# Fitting a nanobody to a TfoX/Sxy family protein

The surface this nanobody covers, on a TfoX/Sxy family protein from Pleionea, is a largely nonpolar patch of helices and loops. An aspartate sits at one edge and a proline-containing tail at another.

Target sequence: MTKTSTMAPIESLRNLGPKSAQWLAAIDVYTYDDLQKLGPVTAYRLLQSAGYKVSLSLLYAMYGALEDLVWNQLPQTTKDDLIAALNDQPSPFA

Starting nanobody: DVQLQESGGGLVQAGGSLRLSCAASGSLSSFYIVGWWRQAPGKEREFVARITKSGKVYLADSVKGRFTISIDSAENTLALQMNRLKPEDTAVYYCFAASLRTYWGQGTQVTVSS

A model of the two together, with the target as the first chain:
């Protein structure tokens, strides 16, 4: 486990802020632990089902929040792995 | 594995009401979110309403104050009460339940005449 508290509110996590916290609260994700248990790919898909127009930047931001990494500095291999995981979990609108 | 089936759609005059119902083959309480989307001809699907597992209700701005969403846990059904209907509410309404996957019903047509 990183130094980030499992009960840290979403707003306090790297890459995420008040808007992200509002969106994630709408799918019952309030803390680091909630986001970690769900995973960034599942969170992305639930936000889509909940009516939010989410972007790959948000996917990278959520991953980075859990790993304490800046979202636009993720290695390309990490981005590729996230996209592959996203494709393995079908879009709600496919 | 969950199957969803909508009912209650139909033709109604503007200002009228309809109540949509969605029956589920599995427990609705097992999903992170359940709710409704709609799609008018020639338009993208539009979010209408959802309930989270913790019971939080969210409604799209365009239906706030006119629509109510609820779950009947005993009958394992999701409902959408639609009041003061407008022609722009005309659409196919889809029930959904989302967890690791999102499951959709086949849709029920709502037509609001002016």
């Amino acid at each position: 486990m990183t130094k980030t508290s499992t009960m840290a509110p979403i707003e306090s996590l790297r890459n995420l802020g008040p808007k992200s916290a509002q969106w994630l609260a709408a799918i019952d994700v309030y803390t680091y632990d909630d986001l970690q248990k769900l995973g960034p790919v599942t969170a992305y898909r639930l936000l889509q089902s909940a009516g939010y127009k989410v972007s790959l930047s948000l996917l990278y931001a959520m991953y980075g929040a859990l790993e304490d990494l800046v979202w636009n500095q993720l290695p390309q291999t990490t981005k590729d792995d996230l996209i592959a995981a996203l494709n393995d979990q079908p879009s709600p609108f496919a | 594995d969950v199957q969803l089936q909508e009912s209650g759609g139909g033709l109604v005059q503007a200002g009228g009401s309809l109540r949509l119902s969605c029956a589920a083959s599995g427990s609705l309480s097992s999903f992170y979110i359940v709710g409704w989307w709609r799609q008018a001809p020639g338009k993208e699907r539009e979010f209408v309403a959802r309930i989270t597992k913790s019971g939080k209700v969210y409604l799209a701005d365009s239906v706030k104050g006119r629509f109510t969403i609820s779950i009947d846990s005993a009958e394992n059904t999701l409902a959408l009460q639609m009041n003061r209907l407008k022609p722009e509410d005309t659409a196919v309404y889809y029930c959904f339940a989302a967890s690791l996957r999102t499951y959709w019903g086949q849709g029920t047509q709502v037509t609001v005449s002016s």

Structures and outcomes alike are computed rather than measured, with each effect drawn from a comparison of predicted interfaces. Every variant is built on and judged against the template, the best design so far. Numbering is sequential along each chain and follows no antibody scheme.

## 1. S54W

In the binder's CDR2 loop, S54 hydrogen-bonds to target D28 through both backbone and side chain. Does S54W weaken the interaction?

Prediction: Yes, the modelled interaction weakens.

W54 keeps the backbone bond and rests against target D28, but binder K53 loses its own backbone bond to that aspartate. The bulky ring may displace the loop.

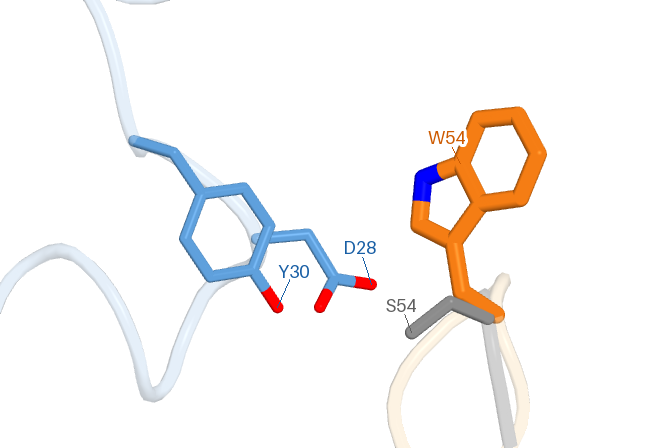
S54W beside target D28 and Y30, with the old side chain gray, the new one orange and target residues blue. The close-ups each come from a single predicted structure, whose polar contacts are dashed; the text follows the consensus of the predictions, so the two can differ.

## 2. R50S, T52V, F96L and L100F

Binder R50 hydrogen-bonds to target A26, A50 and Y52, and binder T52 to target D28. In CDR3, F96 meets target S49, while L100 contacts target T42 and Q89. Do these substitutions damage the interface?

Prediction: Yes, binding is expected to suffer greatly.

The nanobody cannot be placed reliably. Removing polar groups while reshaping the packing may be too disruptive, though no single substitution can be blamed.

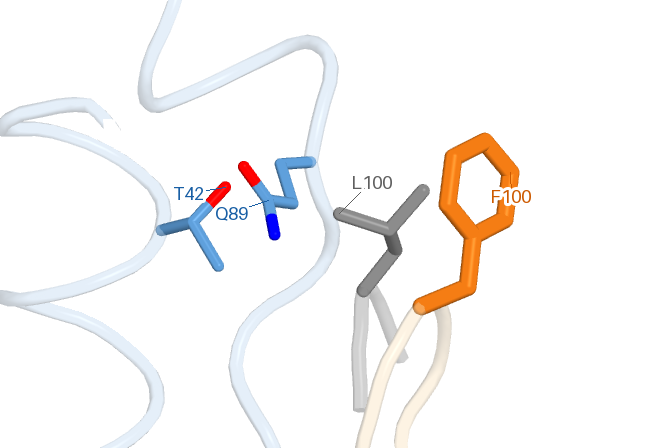
L100F near target T42 and Q89, with the variant overlaid on the template's pose.

## 3. S54L

Leucine replaces binder S54, removing the hydroxyl that bonds to target D28. Is S54L harmful or helpful to the complex?

Prediction: Helpful, and S54L enters the template.

L54 packs against target D28, and the loop's backbone bonds survive. Leucine probably adds contact surface without tryptophan's crowding.

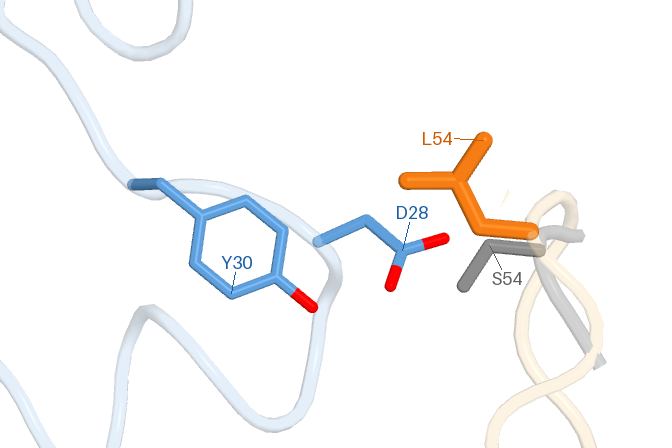
S54L with target D28 and Y30.

## 4. L100R

In CDR3, L100 lies against target T42, and its backbone bonds to target Q89. Does L100R weaken the interaction?

Prediction: No, the modelled interaction tightens, and L100R is carried forward.

R100 hydrogen-bonds to target T42 and lies along Q89. A long side chain with a polar tip may suit these polar neighbors better than leucine does.

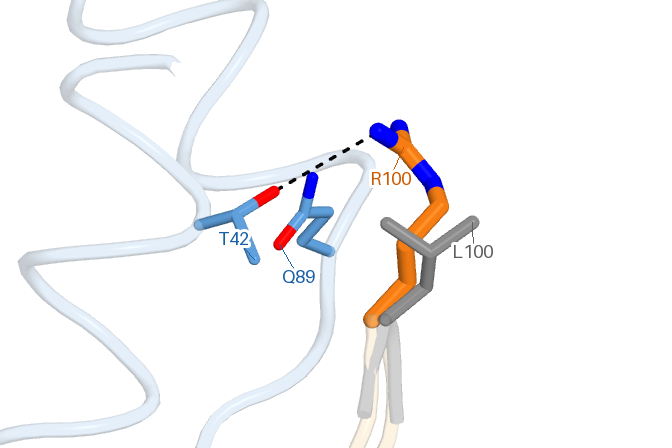
L100R with target T42 and Q89.

## 5. F96W

At the base of CDR3, F96 presses on target S49. Does F96W damage the interface?

Prediction: Yes, predicted binding falls sharply.

No dependable binding arrangement emerges. The space beside target S49 is probably too tight for the larger ring.

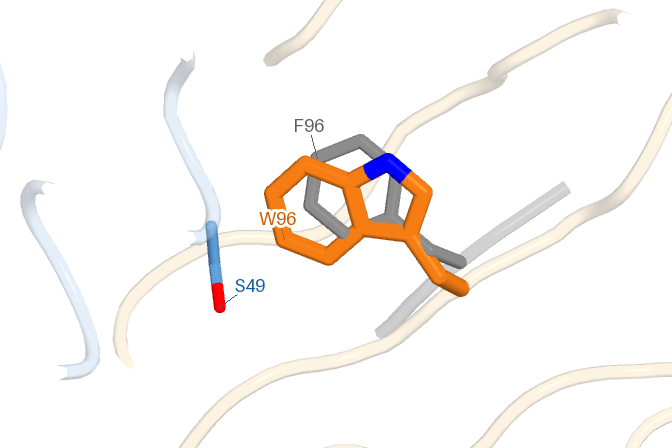
F96W beside target S49.

## 6. Y58T, F96W, S99H and R100K

Binder Y58 contacts target A25 and A26. In CDR3, F96 meets target S49, S99 grazes target T42 and L46, and R100 reaches target T42 and Q89. Is this combination harmful or helpful?

Prediction: Very harmful to the modelled complex.

The nanobody's position becomes uncertain. F96W, damaging alone, could account for this, so the other substitutions cannot be judged.

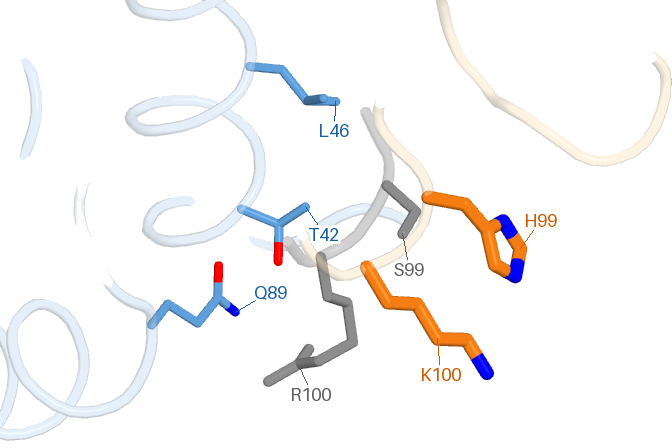
R100K and S99H near target T42, L46 and Q89, superimposed on the template's pose.

## 7. I33L

In CDR1, I33 nestles against target L46, S49 and A50. Does I33L weaken the interaction?

Prediction: No, computed binding is essentially unaffected, and the template keeps I33.

L33 retains those contacts and also reaches target I27. This nonpolar spot seems to accept either isomer.

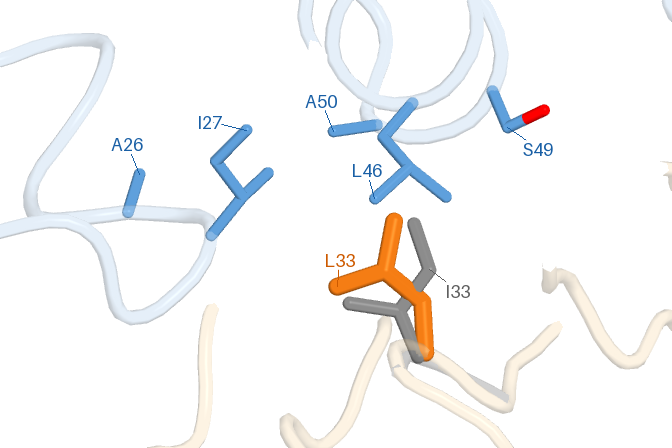
I33L among target A26, I27, L46, S49 and A50.

## 8. R101Y

R101 in CDR3 leans on P90 in the target's tail. Does R101Y damage the interface?

Prediction: No, binding is expected to hold. The template is unchanged.

Y101 also covers target P90, suggesting that this contact needs no charge. Hydrogen bonds from binder R50 to target A26 and binder R100 to target T42 disappear at no evident net cost.

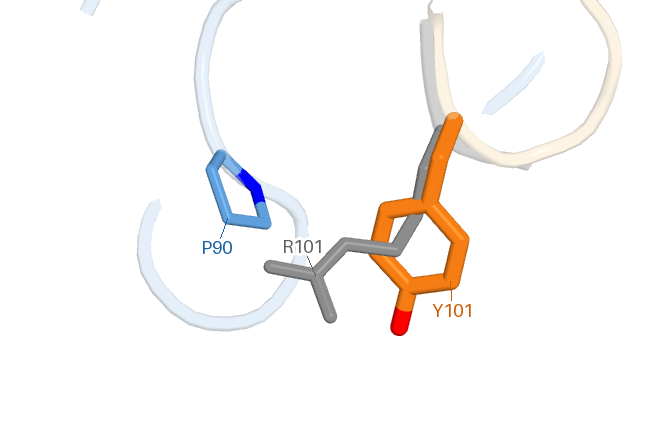
R101Y next to target P90.

## 9. T102S

T102 in CDR3 hydrogen-bonds to target S49 and touches target P92. Is T102S, which removes a methyl group, harmful or helpful?

Prediction: Harmful to modelled binding.

S102 still touches target P92 but loses the hydrogen bond. Binder I33 shifts from target S49 to I27, and binder F47 leaves target A50 and G51. Threonine's methyl may orient the hydroxyl and help seat this whole face.

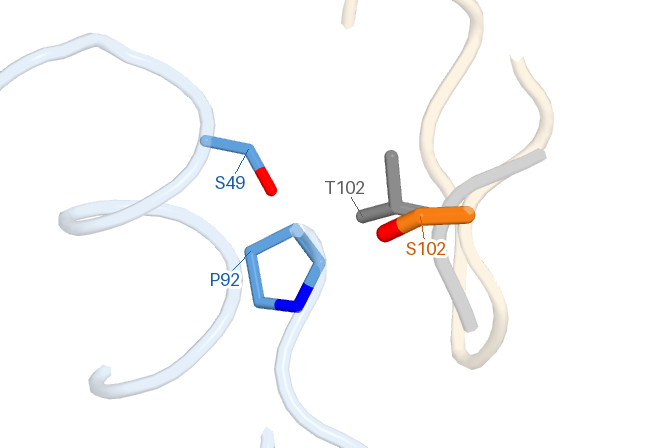
T102S with target S49 and P92.

## 10. Y32H, L54S, R100E and R101Y

In CDR1, Y32 covers target L38 and L46. Binder L54 contacts target D28, while binder R100 and R101 span target T42, Q89 and P90. Do these substitutions weaken the interaction?

Prediction: No, the modelled interaction is about the same, so the template stands.

H32 keeps tyrosine's partners, and S54 regains its side-chain bond to target D28. E100 bonds through its backbone to target Q89, and Y101 covers target Q89 and P90. The charge reversal at binder position 100 appears tolerable here, although gains and losses could be cancelling.

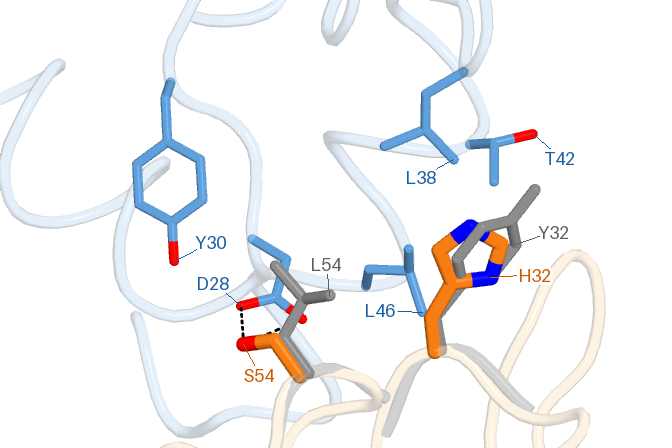
Y32H and L54S with target D28, Y30, L38, T42 and L46.

## 11. S30D

S30 in CDR1 makes no lasting contact with the target. Does S30D damage the interface?

Prediction: No, predicted binding holds, and the template keeps S30.

D30 also stays clear, which probably explains the indifference. Binder Y58 and R100 lose their respective hydrogen bonds to target A25 and T42, suggesting that those bonds contribute little.

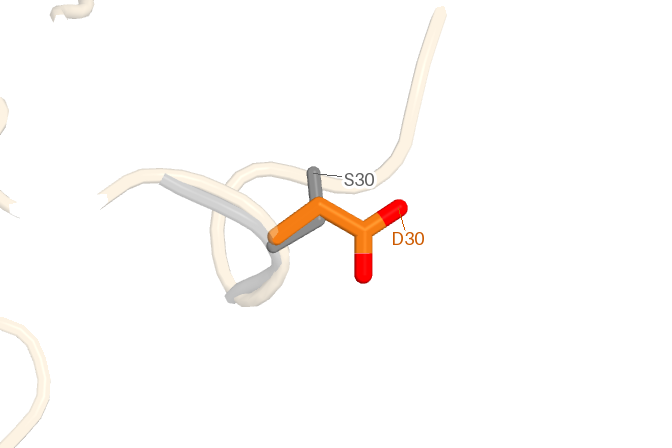
S30D, with no target residue near enough to draw.

## 12. F96A

Alanine removes the ring that binder F96 sets against target S49. Is F96A harmful or helpful?

Prediction: Severely harmful to computed binding.

A96 has no stable contact. Binder I33 and F47 also slip off target S49 and A50 respectively, and binder R50 loses its bond to target A26. Since tryptophan also fares badly, phenylalanine seems to fill a closely sized space that supports its neighbors.

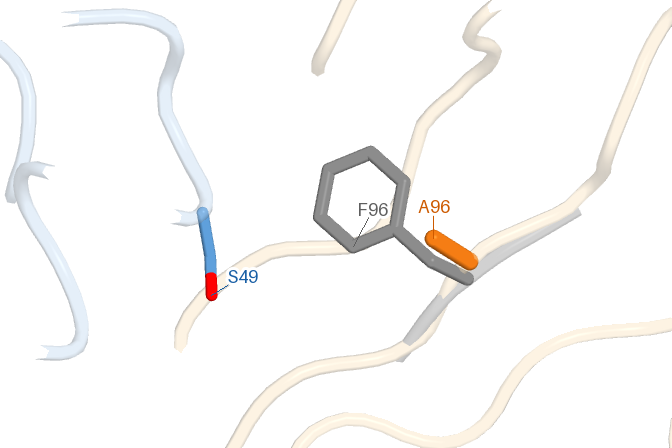
F96A beside target S49.

## 13. Y32H, I33L, R50M and R101Y

Binder Y32 and I33 cover target L38, L46, S49 and A50. Binder R50 bonds to target A26, A50 and Y52, and binder R101 touches target P90. Does this set weaken the interaction?

Prediction: No, the computed interaction tightens, and all four substitutions join the template.

H32 hydrogen-bonds to the backbone of target I27, and both H32 and L33 pack against target I27 and L46. M50 rests on target A26 and A50, and Y101 on target Q89 and P90. Binder R100 loses its bond to target T42.

Methionine may suit the alanine patch better than a charged arginine. However, R50M is never tested alone, so the credit belongs to the combination.

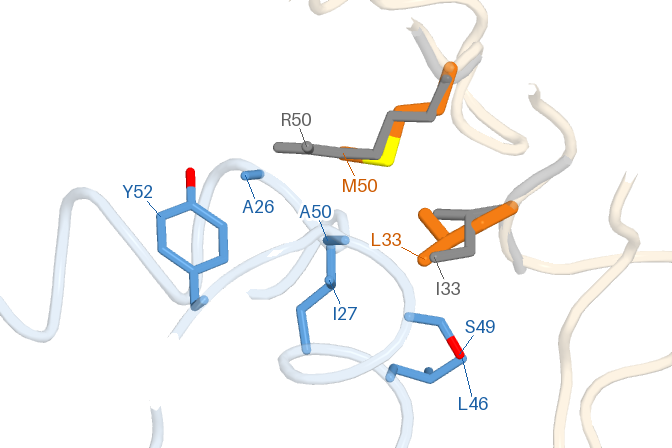
I33L and R50M among target A26, I27, L46, S49, A50 and Y52.

## 14. T52K

T52 in CDR2 touches target D28 and hydrogen-bonds to it. Does T52K damage the interface?

Prediction: Yes, binding is expected to suffer badly.

K52 forms a salt bridge with target D28 and bonds to the backbone of target A25. Yet binder K53 and L54 lose their backbone bonds to the aspartate, and binder M50 leaves target A26. The longer side chain probably pushes the loop away, costing more than the charge pair repays.

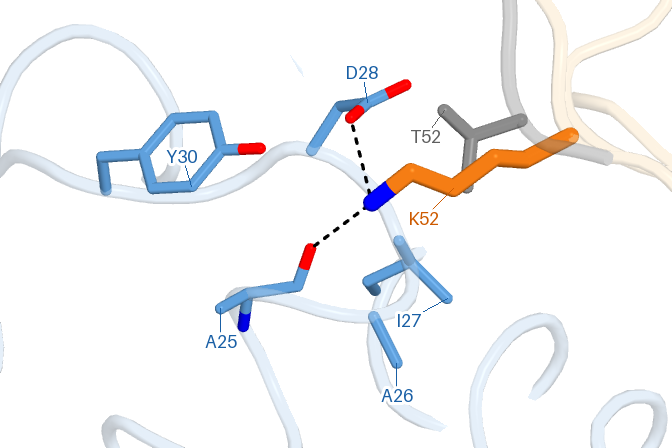
T52K with target A25, A26, I27, D28 and Y30.

## 15. T52H

Histidine puts a polar ring where binder T52 bonds to target D28. Is T52H harmful or helpful?

Prediction: Very harmful to the modelled complex.

H52 touches target D28 without a hydrogen bond, and the backbone bonds from binder K53 and L54 vanish again. The loop apparently needs a small residue here to close around the aspartate.

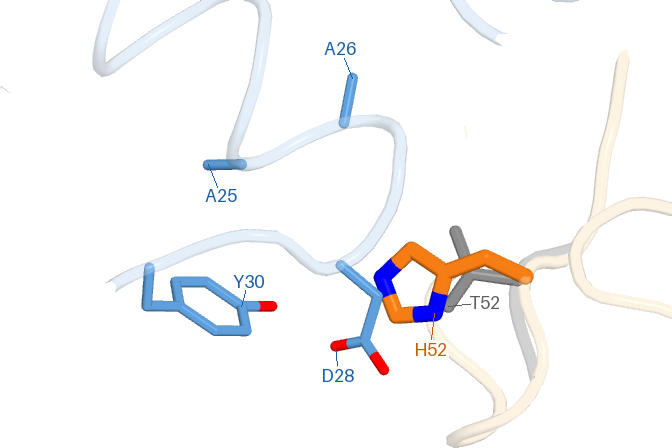
T52H with target A25, A26, D28 and Y30.

## 16. Y101P

Y101 in CDR3 lies across target Q89 and P90. Does Y101P weaken the interaction?

Prediction: Yes, the predicted interaction weakens drastically.

With no reliable placement, contacts cannot explain the result. Proline removes a broad side chain and restricts the backbone, which may distort CDR3.

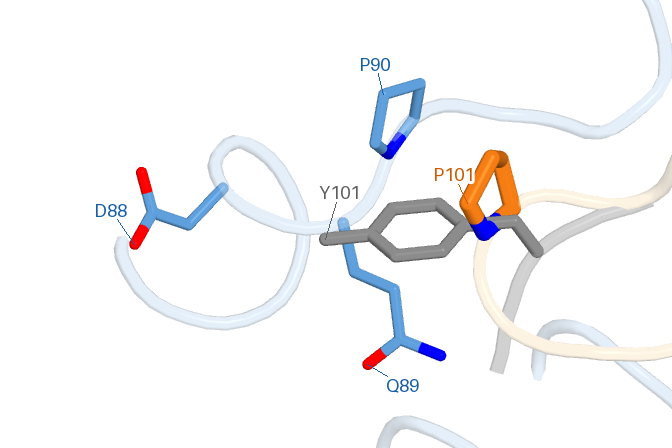
Y101P near target D88, Q89 and P90, overlaid on the template's pose.

## What this target wants from a binder

The best design is variant 13, which carries Y32H, I33L, R50M, S54L, L100R and R101Y. Its interface is confidently modelled, and its predicted binding is far better than the starting nanobody's.

Final sequence: DVQLQESGGGLVQAGGSLRLSCAASGSLSSFHLVGWWRQAPGKEREFVAMITKLGKVYLADSVKGRFTISIDSAENTLALQMNRLKPEDTAVYYCFAASRYTYWGQGTQVTVSS

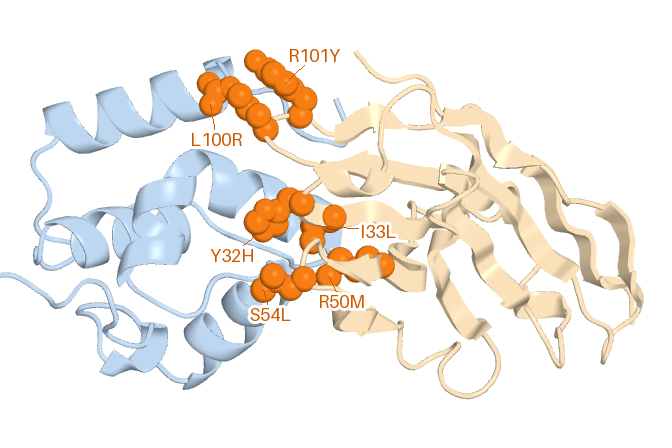
The final complex, with the target pale blue, the binder pale orange and side chains that differ from the start as orange spheres.

Around target S49, the predictions favor a close fit: phenylalanine at binder position 96 and threonine at 102. Framework residues W37 and W104 add hydrogen bonds to the target backbone and cover target F93, though neither is varied.

At target D28, they favor a CDR2 that keeps its backbone hydrogen bonds, with a small, hydroxyl-bearing threonine at 52 and leucine at 54. Across the nonpolar patch and tail, binder H32, L33, M50 and Y101 are favored as a group. Arginine improves on leucine at binder position 100, although its positive charge may not be essential.

The predictions argue against tryptophan or alanine at binder position 96, larger residues at 52, tryptophan at 54, serine at 102 and proline at 101. On this surface, even a new salt bridge appears to be a poor trade for a well-seated loop.